# A minibinder against an Aspergillus DRBM domain-containing protein

The surface we are looking at is mostly beta strand, with the edge of a helix alongside. It offers exposed backbone, a leucine and a tryptophan to pack against, and several charged side chains. It belongs to a DRBM domain-containing protein from Aspergillus, and a helical minibinder of 94 residues covers it. Every structure and every verdict on binding here comes from computation, not experiment.

The target: MPVQPANNASAPRTTWQQQLEEHCEAHKRSKPLFRLFTERRGGRTAWTCIATIDGVQYPARFWYDGKYSDNAIEDAAEKALNILSPQTSRNTRYPGQIYP

The starting binder: QSSAAIRAEFRRLIEEFLNSGMSNRRVNRFMKSIAGADSIEELRKVVVSFVKASGSDKIADEFARVFEKASESALDALMDIALKAMQKYMARNQ

The binder's helix 2 lies over target F34, L36 and W47 and reaches D70, while its helix 5 runs along target R35, F37, T38 and R40. Each trial makes one replacement in the best design so far, which we call the template.

## The central side chains

We begin with M31D in helix 2, which is predicted to impair binding severely. Binder M31 rests against target L36 and W47, but with aspartate the complex has no reliable modelled arrangement. A short, charged side chain probably fits poorly against this nonpolar patch. We keep methionine.

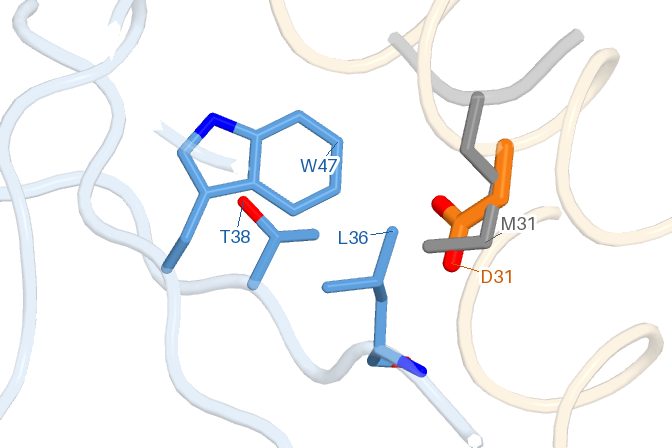
Binder M31D near target L36, T38 and W47, with the old side chain gray, the new one orange and target residues blue. Throughout, dashed lines are the polar contacts of just the one model drawn; some don't hold up in repeat predictions, and the text doesn't count them.

Next is L83V in helix 5, and the predicted effect is strongly negative. Binder L83 sits against target T38; with valine, the binder's placement becomes uncertain. Valine is shorter and branches near the backbone, so it may lack the necessary reach or shape. Leucine stays.

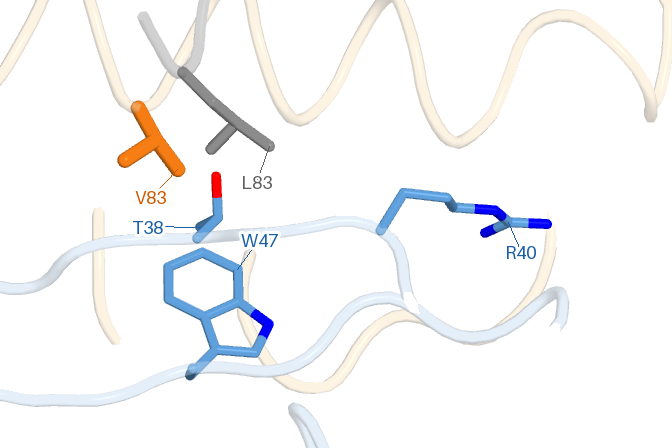
Binder L83V with target T38, R40 and W47.

## The rim and the binder's body

M90Q, late in helix 5, is predicted to improve binding. Both side chains lie against target R35, and across the interface binder N24 gains a hydrogen bond to the backbone of target F34. A polar amide is a reasonable neighbor for arginine, but the local contact doesn't explain the gain. Q90 enters the template.

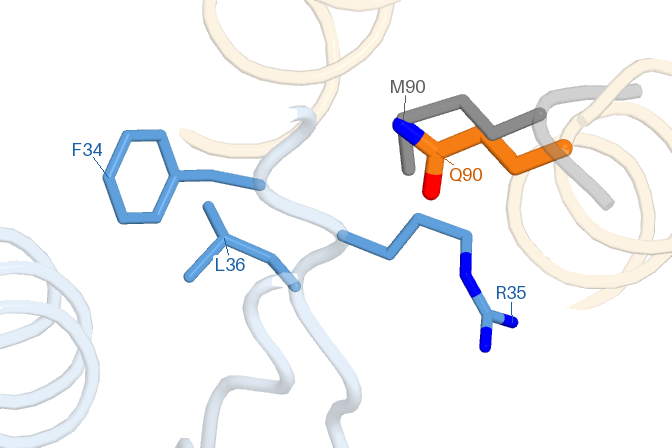
Binder M90Q with target F34, R35 and L36.

L43F, in helix 3, is expected to make little difference. Neither side chain keeps contact with the target, although binder Q94 picks up a hydrogen bond to target T52. The template is unchanged.

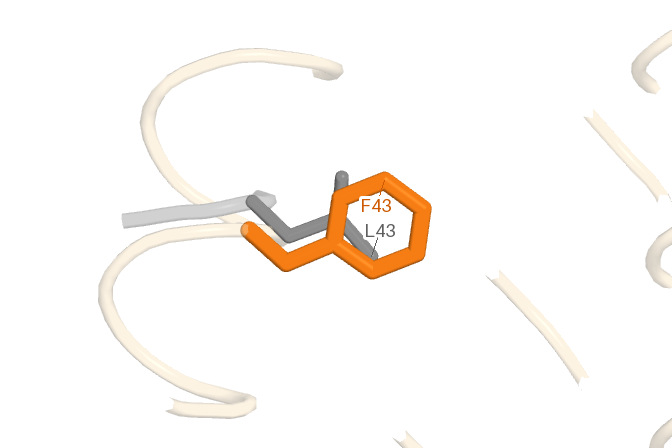
Binder L43F, with no target residue close enough to draw.

## Around target D70 and R40

K32G, in helix 2, is expected to hurt. The binder's lysine packs against target L36 and forms a salt bridge with D70, whereas glycine only grazes target W47 and S69. Binder N28 also loses its hydrogen bond to the target L36 backbone, though the bond from Q94 to target T52 appears again. Lost charge, lost packing and a more flexible helix could all contribute, so we keep lysine.

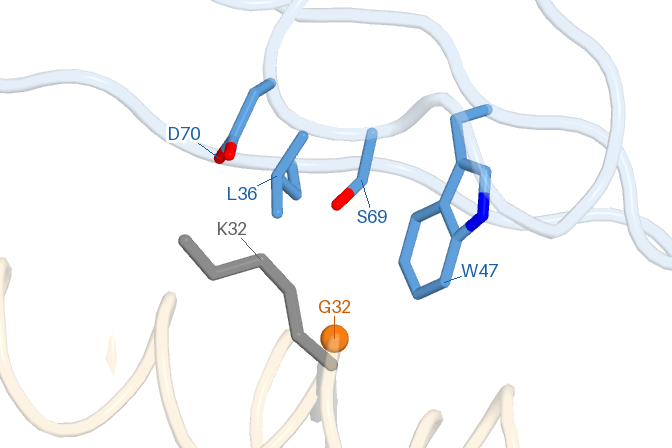
Binder K32G with target L36, W47, S69 and D70.

For D76A, in helix 5, the predicted effect is negative. Alanine gives up the salt bridge to target R40, and binder M79 stops packing against that arginine. Binder Q94 gains packing and a hydrogen bond at target T52, evidently without compensating. The aspartate may hold R40 in place for its neighbor, and it stays.

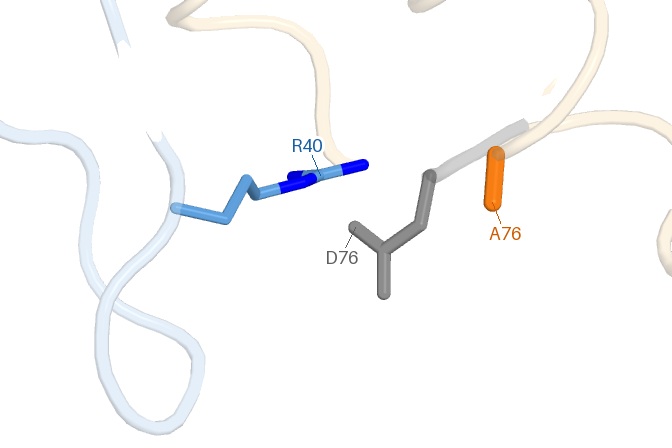
Binder D76A with target R40.

S49D, in helix 3, leaves predicted binding about level. Neither serine nor aspartate has a lasting target contact, so the new charge has no apparent partner there. We stay with the template.

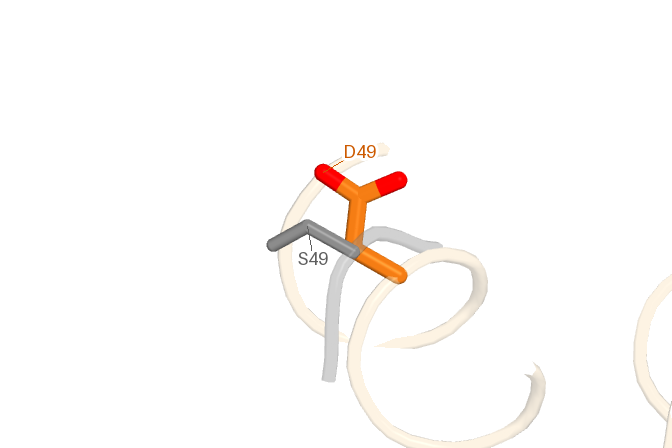
Binder S49D, with no target residue close enough to draw.

M79Q, in helix 5, is expected to help. Glutamine preserves methionine's packing against target R40 and adds a hydrogen bond to it, plausibly because an amide can accept one from arginine. Elsewhere, binder Q94 bonds to target T52, while binder N28 lets go of the target L36 backbone. We carry Q79 forward alongside Q90.

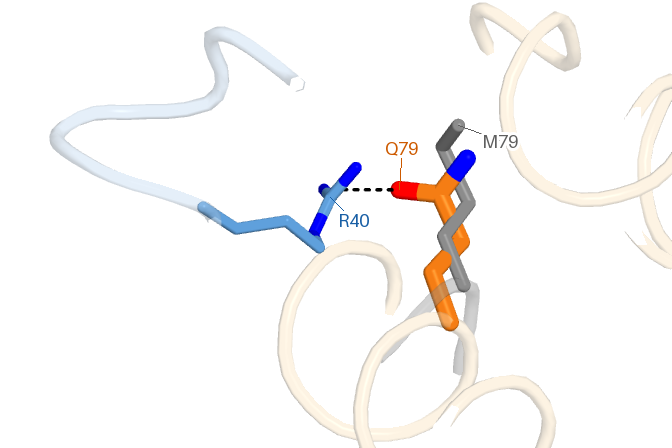
Binder M79Q with target R40.

## Along target F37 and T38

L83I is predicted to impair binding. Isoleucine still meets target T38, but binder Q87 loses its packing on target F37 and its bond to the T38 backbone. Binder M31 also leaves target L36, while binder K32 gains contact with target S69. Isoleucine matches leucine in size yet branches early, like valine, which suggests that shape matters here. We keep L83.

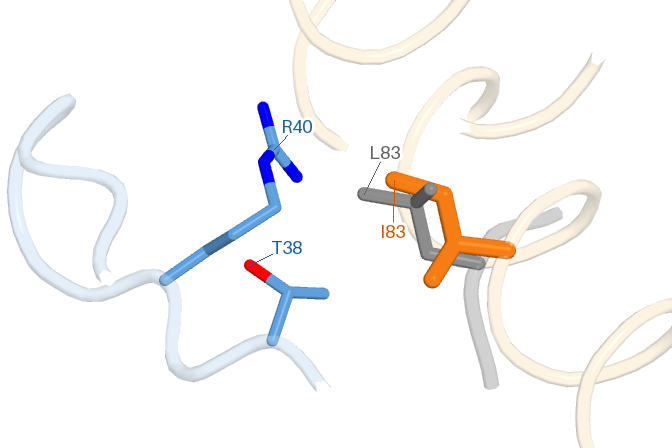
Binder L83I with target T38 and R40.

A turn further along helix 5, Q87E is predicted to improve binding. Glutamate retains glutamine's packing against target F37 and its hydrogen bond to the T38 backbone, and adds one to the T38 side chain. Binder K84 now bonds to that backbone too. A carboxylate, with both oxygens able to accept hydrogen bonds, seems well suited to this threonine. E87 joins the template.

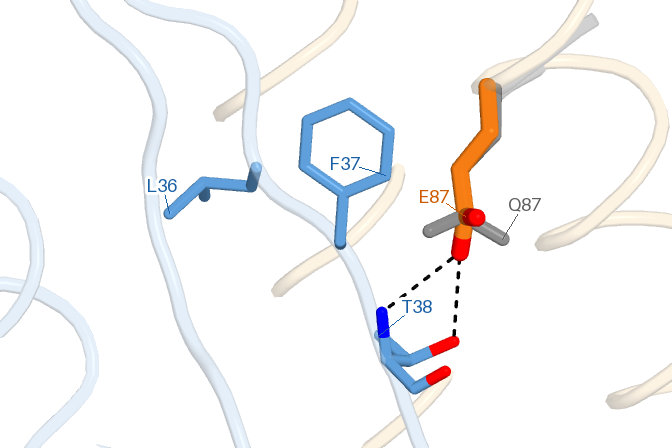
Binder Q87E with target L36, F37 and T38.

With K84Y, the predicted effect is roughly neutral. Tyrosine drops the lysine's bond to the target T38 backbone and finds no stable contact, while binder N28 regains its bond to target L36. The lysine's bond therefore looks dispensable, though the template keeps K84.

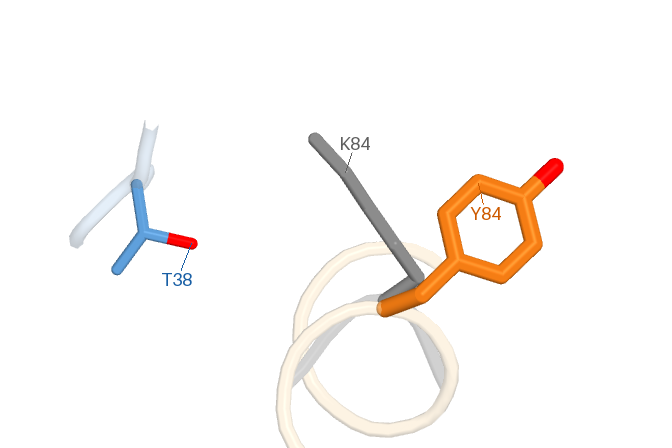
Binder K84Y with target T38.

E87L is expected to hurt badly. Leucine still packs against target F37, but it cannot hydrogen-bond to T38, and binder K84 loses its bond there as well. The return of the bond from binder N28 to target L36 doesn't make up for this. Taken with Q87E, this points to polar contact as the main job of position 87. Glutamate stays.

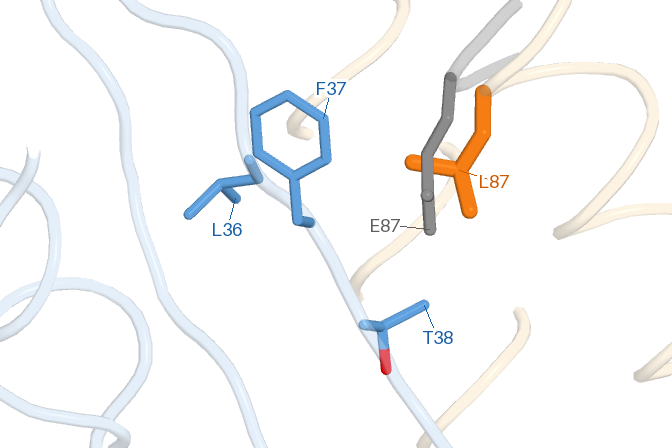
Binder E87L with target L36, F37 and T38.

## Around target F34 and R35

Q90M restores the original methionine, and predicted binding hardly moves. Either residue lies against target R35. Glutamine's earlier advantage thus doesn't show in this template, which now has Q79 and E87, and the contacts don't tell us why. We retain Q90.

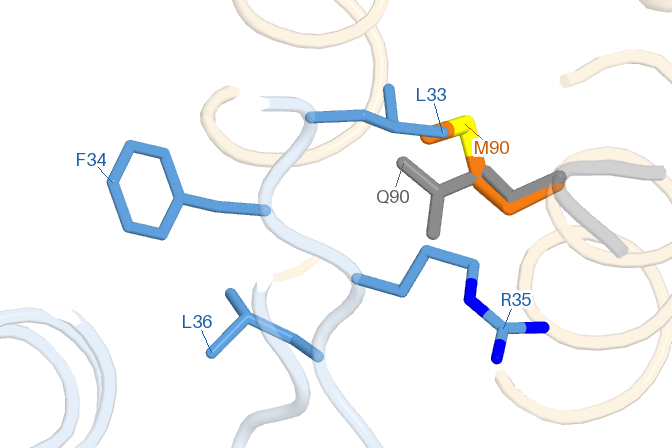
Binder Q90M with target L33, F34, R35 and L36.

Next door, A91V is expected neither to help nor to hurt appreciably. Alanine just brushes target R35, whereas valine packs against target F37, and binder N28 again bonds to the target L36 backbone. Extra contact need not mean a better prediction, and alanine remains.

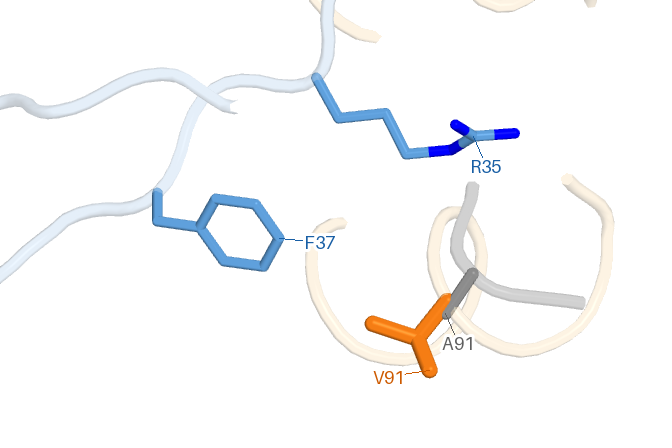
Binder A91V with target R35 and F37.

For N24D, in helix 2, the predicted effect is negative. Asparagine hydrogen-bonds to the backbone of target F34, while aspartate only skims target L33, F34 and R35. The likely reason is that asparagine can donate to a backbone carbonyl, which aspartate normally cannot. N24 is kept.

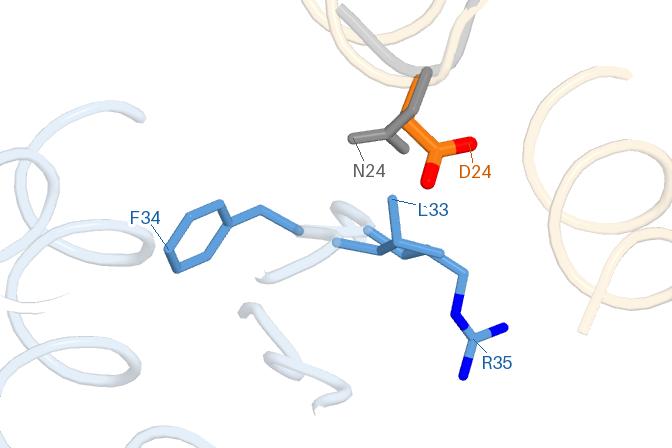
Binder N24D with target L33, F34 and R35.

## The patch at target T45 and W47

A35F, in helix 2, is predicted to impair binding sharply. Binder A35 nestles against target T45 and W47, and phenylalanine touches these plus target G66. Yet over on helix 5, binder Q79 loses its packing and hydrogen bond with target R40, and binder L83 leaves target T38. The bulky ring probably wedges that helix away from the target. Alanine stays.

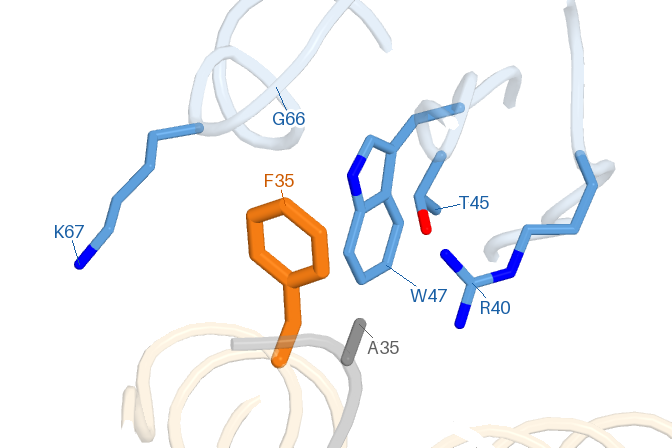
Binder A35F with target R40, T45, W47, G66 and K67.

## What this surface asks of a binder

The best design carries M79Q, Q87E and M90Q, and is predicted to bind far better than the start, with a confidently modelled interface.

Its sequence: QSSAAIRAEFRRLIEEFLNSGMSNRRVNRFMKSIAGADSIEELRKVVVSFVKASGSDKIADEFARVFEKASESALDALQDIALKAMEKYQARNQ

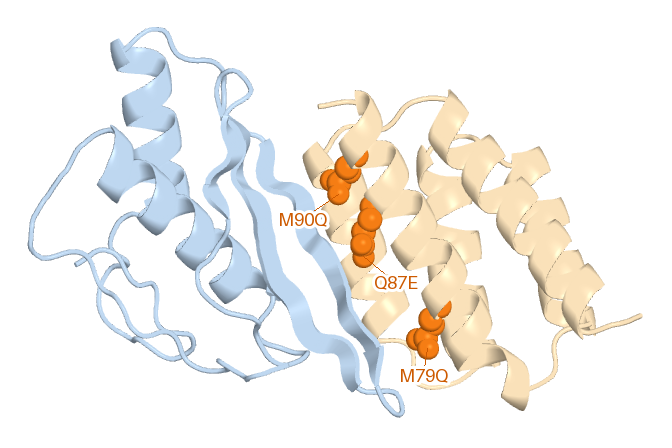
The whole final complex, with the target pale blue, the binder pale orange and side chains that differ from the start as orange spheres.

On binder helix 2, the predictions favor a nonpolar methionine at 31 against target L36 and W47, a small residue at 35, lysine at 32 facing target D70, and a hydrogen-bond donor at 24 for the target F34 backbone. Binder N28 also bonds to that backbone, but no trial replaces it.

On binder helix 5, they favor aspartate at 76 and glutamine at 79 around target R40, which also pairs with the untested binder D80. At target T38, they favor leucine at 83 and a hydrogen-bond acceptor at 87, with glutamate the best of those tried. Binder positions 43, 49, 84 and 91 tolerate the replacements tried, and 90 takes glutamine or methionine in the later template.

The predictions argue against aspartate at binder 24 or 31, bulk at 35, early branching at 83, a purely nonpolar side chain at 87, and stripping away the charged side chains at 32 and 76.